User: Which surface of the target does this binder cover? The target is a bacterial N-acetyltransferase, and the binder is an 80-residue minibinder.

Target: MIPPTLTTARLTSAPPQASDFEDSAAMWSDPMVTRHIGGRTSTPEESWHRLLRARGLWAVLGYGYWAARETETGRYVGEIGFADFHRGIAPSIDGIPEMGWALASWAHGQGFASEAIVGALAWAKARWGDAPVVCIIDPDNAPSLKLAHKMGFVEVVRTSYRDAPTVLLQRG

Starting binder: GNKVTVEKLDDNTAKVTVEVDGGRITITLPASDNQKIVVKDLDDAEVLKDDDGDYVIITIEVKDEDGNVLLTVMVVILIR

The two are predicted to dock like this:
């Protein structure tokens, strides 16, 4: 199955390609982006591996991440999608698509994250109907928690992942 | 109801405008003169109802002369 491009009011989102590498690496090297996602920036090599992994999700699972760009300018907005990372987290979420998002710092505060998530959720509805999806979010990441609640995710439990506090939320 | 307008911009590019009740979006697609832009189920477009609003989903395919799908685009329009 060819993964589709998603088009919303301001965004064109497509599965990552090698040509996205420089923009993705720049985003993941920005501490404003990473402070609540592991707490450290990525090297170019780590970002390259992340891009390859993002494409691998599509090949293995039939779902994955999109790279989102502002349609009028081509400017890199961020990355959003679904994964199954087989995380060591309790309760287990193996086999349930886990939604995630990260936006470039310039794109913050403009409604781009909610627009991208709506596009991905529309795809998920068409693909999986009302089946549940989850996300996990650092409890100190207030903007992402607020966004998850706005998008219909409801807190299930507060738990830990790799010895760090984590909020598990579910939609559906 | 739902309307799709296709406007050729140049030899390899088309502008597609999708209009639904309560919303409109315009996109640009790579499509040459010998390729076809196909809108799937335009009259029966899927409407997804969600707590945050209703969305109309239109799937557009660009096909080559042999009918192979070269590109699939999902256009998601908030209509509330």
């Amino acid at each position: 199955m060819i993964p589709p491009t998603l088009t919303t009011a301001r965004l064109t989102s497509a599965p990552p390609q090698a040509s996205d590498f420089e923009d993705s690496a720049a985003m993941w090297s920005d501490p404003m982006v990473t402070r609540h996602i592991g707490g450290r920036t990525s090297t170019p090599e780590e970002s390259w591996h992340r891009l390859l992994r993002a494409r691998g999700l599509w090949a293995v699972l039939g779902y994955g991440y999109w790279a989102a760009r502002e349609t009028e300018t081509g400017r890199y907005v961020g990355e959003i999608g679904f994964a199954d990372f087989h995380r060591g987290i309790a309760p287990s979420i193996d086999g349930i698509p886990e939604m995630g998002w990260a936006l470039a710092s310039w794109a913050h505060g403009q409604g781009f994250a909610s627009e991208a998530i709506v596009g991905a959720l529309a795809w998920a509805k068409a693909r999986w109907g009302d089946a549940p999806v989850v996300c996990i979010i650092d409890p100190d990441n207030a903007p992402s928690l607020k966004l998850a609640h706005k998008m219909g995710f409801v807190e299930v439990v507060r738990t830990s992942y790799r010895d760090a506090p984590t909020v598990l939320l579910q939609r559906g | 109801g739902n309307k799709v307008t296709v406007e050729k911009l140049d030899d390899n590019t088309a502008k597609v405008t999708v209009e639904v009740d309560g919303g409109r979006i315009t996109i640009t697609l790579p499509a040459s003169d010998n390729q076809k832009i196909v809108v799937k189920d335009l009259d029966d477009a899927e409407v997804l109802k969600d707590d945050d609003g209703d969305y109309v989903i239109i799937t557009i395919e660009v096909k080559d002369e042999d009918g192979n799908v070269l590109l699939t685009v999902m256009v998601v329009i908030l209509i509330r």

Reply: It covers a strand near the target's N-terminus and the face of a neighbouring helix. Every structure and binding outcome here comes from computation, not measurement.

The binder's seventh strand pairs with the target strand, with binder Thr72, Met74 and Val76 making backbone hydrogen bonds along target Thr5 and Thr7. Met74 also rests against target Leu6 and Trp123. On one side, binder Ile25 and Ile27 meet target Thr8 and Thr7. On the other, binder Leu48, Tyr55 and Ile57 cover Val118 and Ala122 of the target helix.

User: I'm worried M74I in the binder might wreck binding. Should I be?

Reply: Yes, binding is predicted to worsen. Met74 both pairs with the target strand and lies against target Leu6 and Trp123, whereas the isoleucine design has no reliable placement. Isoleucine branches close to the backbone, so it may fit less well than long, flexible methionine. The starting design remains the incumbent, meaning the best so far.

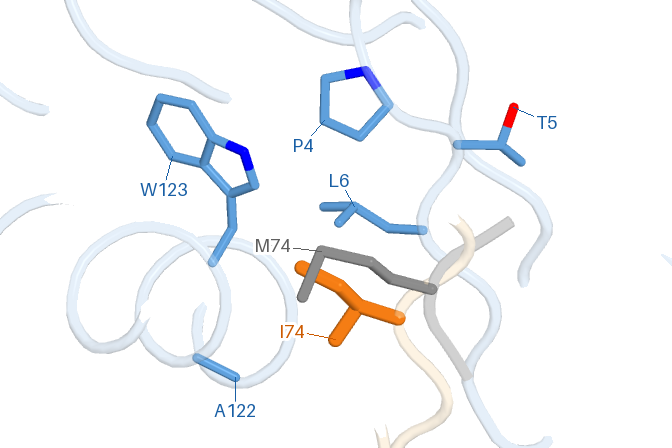
M74I is shown with target Pro4, Thr5, Leu6, Ala122 and Trp123, the old side chain in gray, the new one in orange and target residues in blue. Only one of the repeated predictions is pictured each time, with dashes for its possible hydrogen bonds; the discussion ignores those that don't recur across predictions.

User: Should the design with D21N and Q35D be considered a downgrade from the incumbent?

Reply: Yes, a predicted downgrade. Binder Asp21 and Gln35 sit in loops with no consistent target contact, and the mutated binder cannot be placed with confidence. The pair moves a negative charge from one loop to another, but the contacts don't explain the loss. Neither mutation is kept.

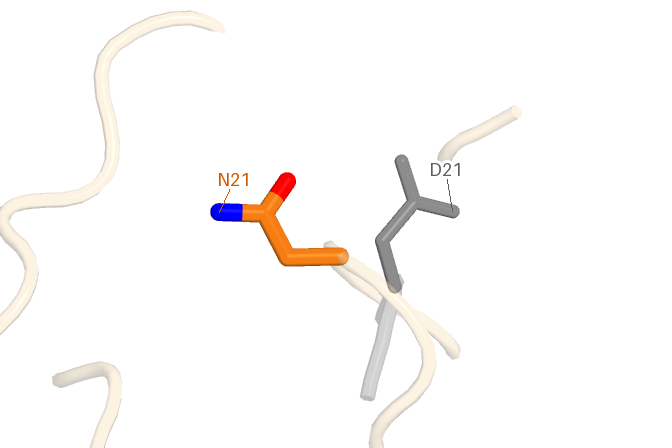
D21N is shown with no target residue near enough to draw.

User: Is binding worse or better with V47I?

Reply: Worse, by prediction, so valine stays. Binder Val47, on the fifth strand, has no lasting contact with the target, and with isoleucine the binding arrangement becomes uncertain. The extra bulk might disturb the strand carrying binder Leu48, though no contact shows this.

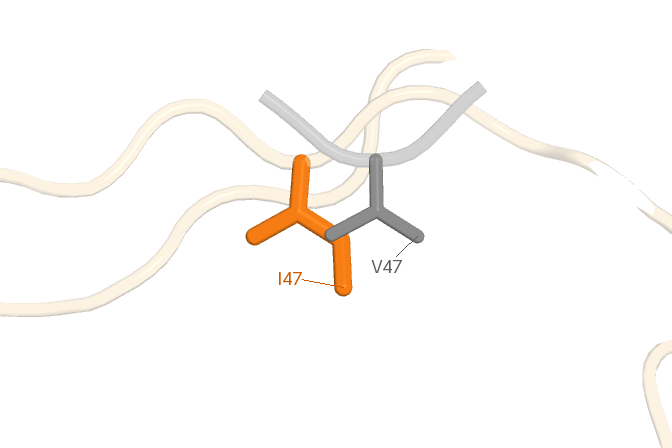
V47I is shown without target residues, as none lies close by.

User: Tighter or looser binding after I25K and E46Q?

Reply: Tighter, in the model. On the binder's third strand, Ile25 leans on target Thr8, while Lys25 lies along Thr7 and hydrogen bonds to the Thr8 backbone. In a binder loop, Glu46 only grazes target Ala126, while Gln46 settles against target Lys125. The backbone of binder Met74 also gains a hydrogen bond to target Thr7.

Long side chains with polar tips plausibly suit these polar edges of the site, but neither mutation can be credited alone. Both enter the new incumbent.

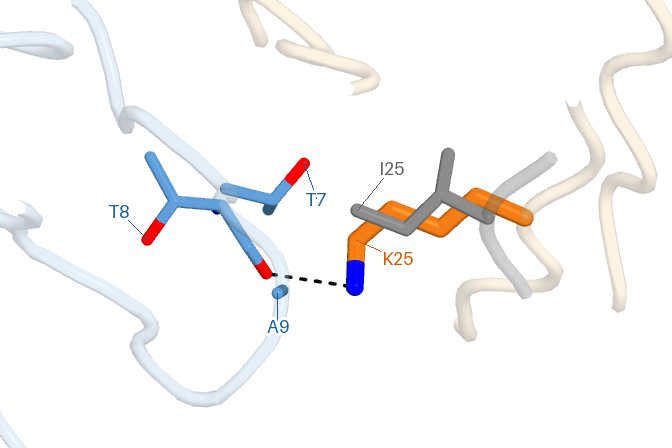
I25K is shown beside target Thr7, Thr8 and Ala9.

User: Classify the design with I27V and Y55K as affinity-enhancing, affinity-reducing or neutral.

Reply: Strongly affinity-reducing, as predicted. In the incumbent, binder Ile27 contacts target Thr7, and Tyr55, on the sixth strand, covers target Val118. The new design has no dependable pose. Valine shortens one side chain, and lysine replaces an aromatic ring with a charge beside a nonpolar residue. Either could weaken the packing, and both are dropped.

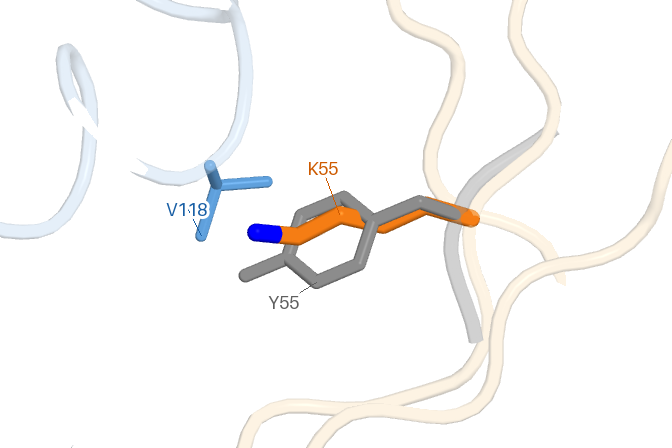
Y55K is shown near target Val118, with the variant laid onto the earlier design's pose.

User: Should I worry that L48V with V73I might ruin binding?

Reply: Yes, binding is expected to weaken. Binder Leu48 reaches target Ala122 from the fifth strand, while binder Val73 only brushes target Thr5 and Thr7. With both mutated, the model finds no convincing placement. A shorter valine may fail to reach the helix, although V73I could also contribute. The incumbent stands.

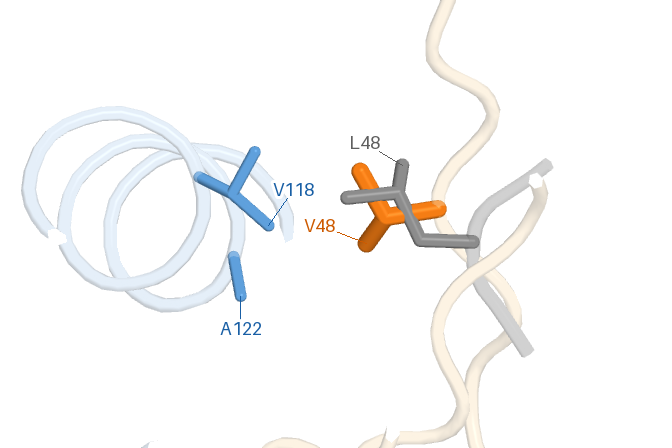
L48V is shown with target Val118 and Ala122.

User: Is M74I a downgrade when made on the current incumbent?

Reply: Yes, it is a computed downgrade here too. This time there is a pose to inspect. Ile74 keeps the strand pairing with target Thr5 and Thr7 and touches Pro4, Leu6 and Trp123, but lacks Met74's additional hydrogen bond to Thr7. Losing in both backgrounds suggests that shape matters here as well as hydrophobicity. Methionine stays.

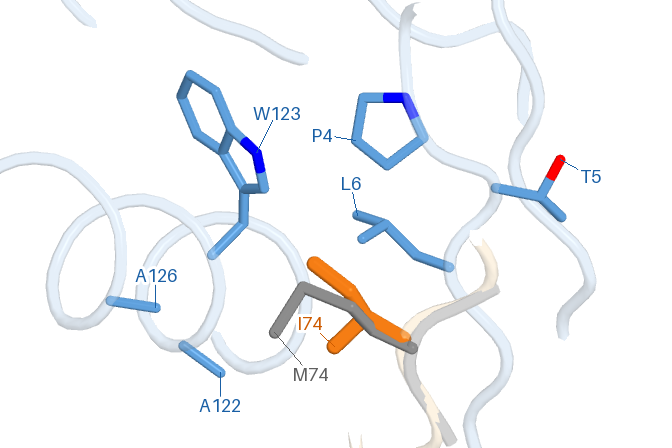
M74I is shown among target Pro4, Thr5, Leu6, Ala122, Trp123 and Ala126.

User: Does I27P make binding worse or better?

Reply: Far worse, according to the prediction. Binder Ile27 sits against target Thr7, and the proline design has no trustworthy placement. Proline lacks a backbone amide hydrogen and restricts backbone angles, so it probably distorts the third strand as well as removing isoleucine's packing surface. Ile27 is retained.

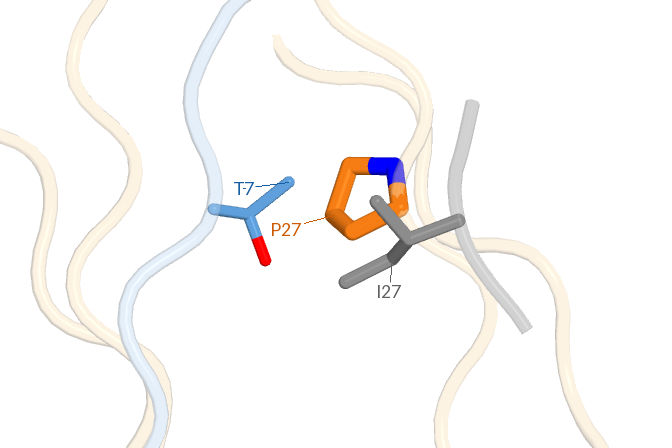
I27P is shown next to target Thr7.

User: Tighter or looser after T72I?

Reply: Tighter, as modelled. At this position on the binder's seventh strand, both residues contact target Pro4 and pair with the Thr5 backbone. Since the partners are unchanged, the likely gain is a better chemical match, with a larger, fully nonpolar side chain against the proline ring. T72I joins the incumbent.

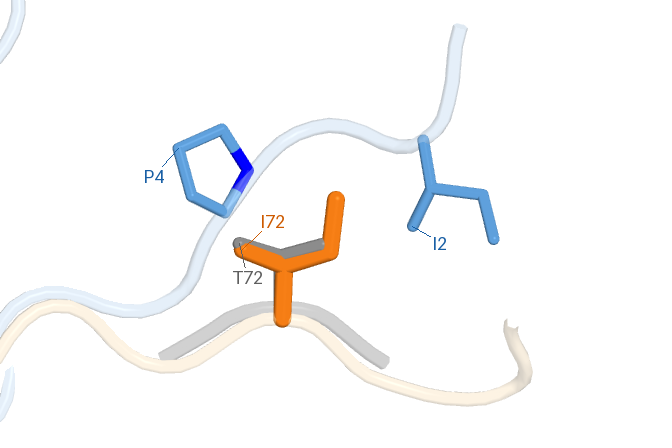
T72I is shown with target Ile2 and Pro4.

User: Would you class V69I with V73I as affinity-enhancing, affinity-reducing or neutral?

Reply: Affinity-reducing, by computation. Binder loop residue 69 contacts target Ile2 as either valine or isoleucine, and binder residue 73 still only skims target Thr5 and Thr7. The added bulk finds no new partner, and the contacts leave the decline unexplained. Both valines stay.

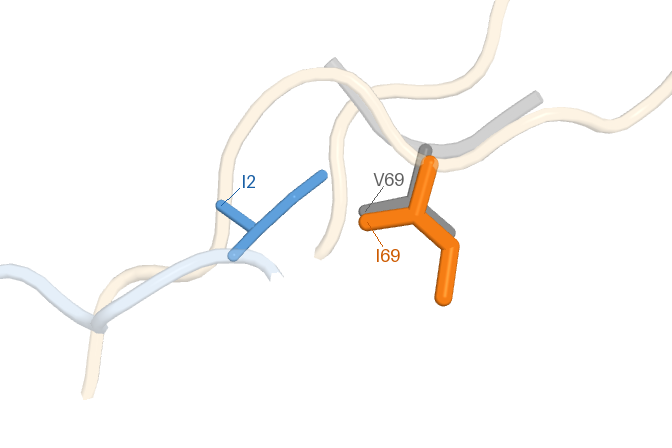
V69I is shown beside target Ile2.

User: I'm concerned that I57L with I72T might spoil binding. Is that justified?

Reply: Yes, predicted binding falls sharply. On the binder's sixth strand, Leu57 meets target Ala122 as Ile57 does. Binder Thr72 keeps the contacts with target Pro4 and Thr5, but Met74 loses its extra hydrogen bond to target Thr7. Undoing the favorable T72I probably accounts for part of the drop, and leucine's different branching may add to it. The incumbent keeps both isoleucines.

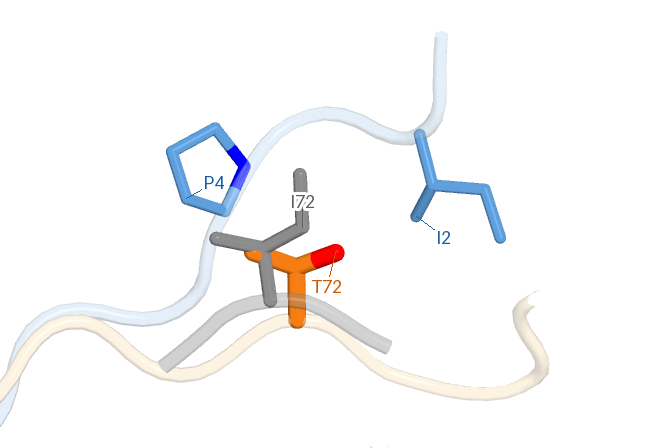
I72T is shown with target Ile2 and Pro4.

User: Does the design with K25E and V69L count as a downgrade?

Reply: Yes, a large one in the predictions. In the incumbent, binder Lys25 lies against target Thr7 and Thr8 and bonds to the Thr8 backbone, while binder Val69 touches target Ile2. The mutated design cannot be positioned reliably. Glutamate reverses the charge and cannot donate a hydrogen bond as lysine does, but leucine might also fit poorly against Ile2. The effects are not separated, and neither mutation carries forward.

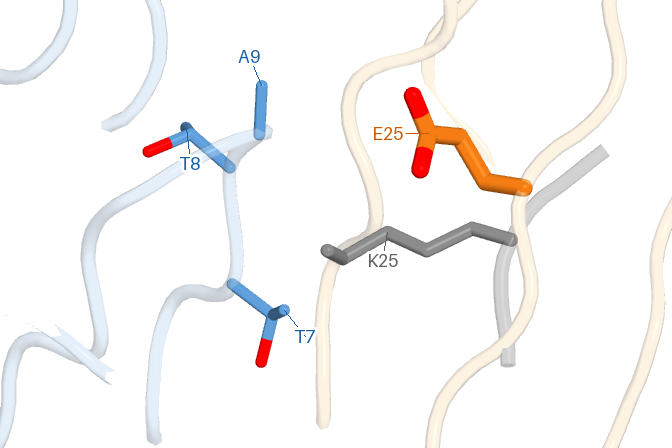
K25E is shown near target Thr7, Thr8 and Ala9.

User: Is binding worse or better with V4A and D50V?

Reply: Far better, as computed. Binder residue 4, on the first strand, has no consistent target contact before or after. On the fifth strand, Asp50 only grazes target Val118 and Lys150, whereas Val50 nestles against target Met151. Next door, binder Asp51 now rests on target Lys150 and forms a backbone-to-backbone hydrogen bond with it. Binder Ile57 also gains contact with target Lys125.

Replacing a carboxylate with a nonpolar group plausibly lets this edge settle onto the helix bearing Met151. The contacts point toward D50V, but an indirect effect of V4A cannot be excluded. Both pass into the incumbent.

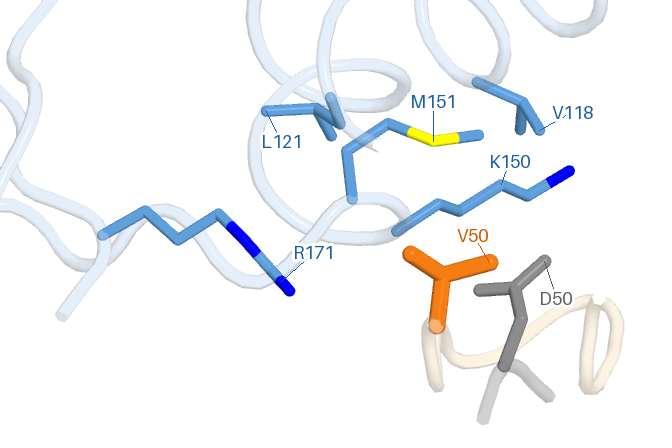
D50V is shown with target Val118, Leu121, Lys150, Met151 and Arg171.

User: Tighter or looser with K25N?

Reply: Neither, really: predicted binding is about the same. Binder Lys25 contacts target Thr7 and bonds to the Thr8 backbone, while the shorter Asn25 just brushes Thr7, Thr8 and Ala9. Binder Met74 also loses its extra hydrogen bond to Thr7. These bonds therefore seem dispensable in this background, which cautions against using them alone to explain earlier outcomes. The incumbent keeps lysine.

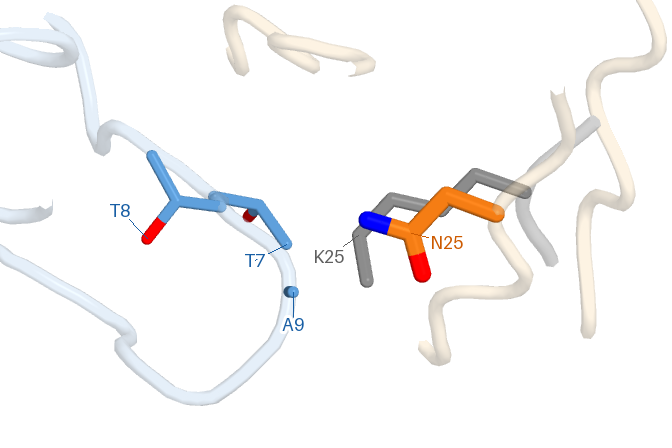
K25N is shown alongside target Thr7, Thr8 and Ala9.

User: Classify L70F as affinity-enhancing, affinity-reducing or neutral.

Reply: Neutral, in the model. On the binder's seventh strand, Leu70 hardly reaches target Ile2, and Phe70 does no more. Binder Met74 picks up a contact with target Pro4, without evident benefit. The larger ring seems to have little target surface to cover, and the incumbent is unchanged.

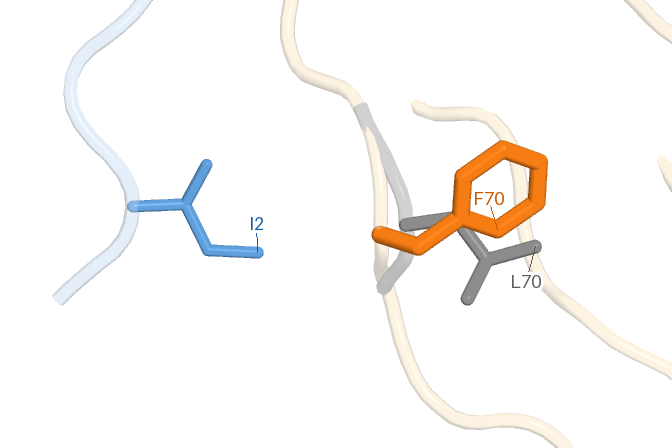
L70F is shown near target Ile2.

User: Which design is best overall?

Reply: The one carrying V4A, I25K, E46Q, D50V and T72I. It is predicted to bind far better than the start, and its interface is modelled with confidence.

Final binder: GNKATVEKLDDNTAKVTVEVDGGRKTITLPASDNQKIVVKDLDDAQVLKVDDGDYVIITIEVKDEDGNVLLIVMVVILIR

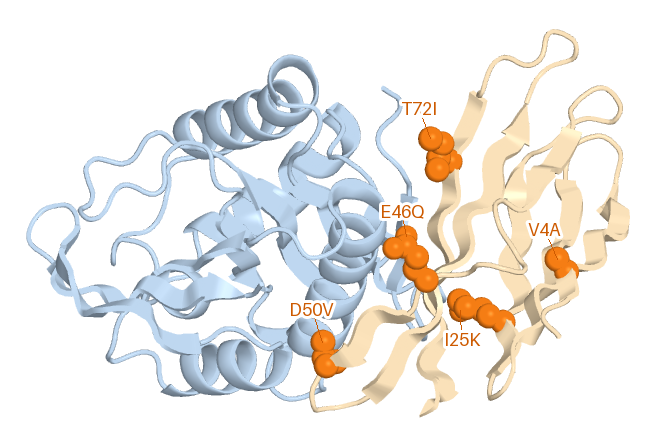
The whole final complex is shown with the target in pale blue, the binder in pale orange and side chains that differ from the start as orange spheres.

User: What does this target want from a binder?

Reply: The predictions favor a binder strand that pairs with target Thr5 and Thr7 and carries nonpolar side chains. Here that means binder Ile72 against target Ile2 and Pro4, flexible Met74 against Leu6, Ala122 and Trp123, and Val76 against Thr8 and Ala122. Binder Ile27 and Val69 add packing on target Thr7 and Ile2.

They also favor hydrophobic cover for the helices. Binder Leu48, Tyr55 and Ile57 span target Val118, Leu121, Ala122 and Lys125, while binder Val50 meets target Met151 and the Asp51 backbone bonds to target Lys150. The rim accepts polar residues, such as lysine or asparagine at binder position 25 and glutamine at 46.

In the binder, the predictions argue against isoleucine at 74 or 47, proline at 27 and a return to threonine at 72. Shorter side chains at 27 or 48, lysine at 55, glutamate at 25, leucine at 57 and extra bulk at 69 or 73 also look unfavorable, though that evidence comes only from paired mutations.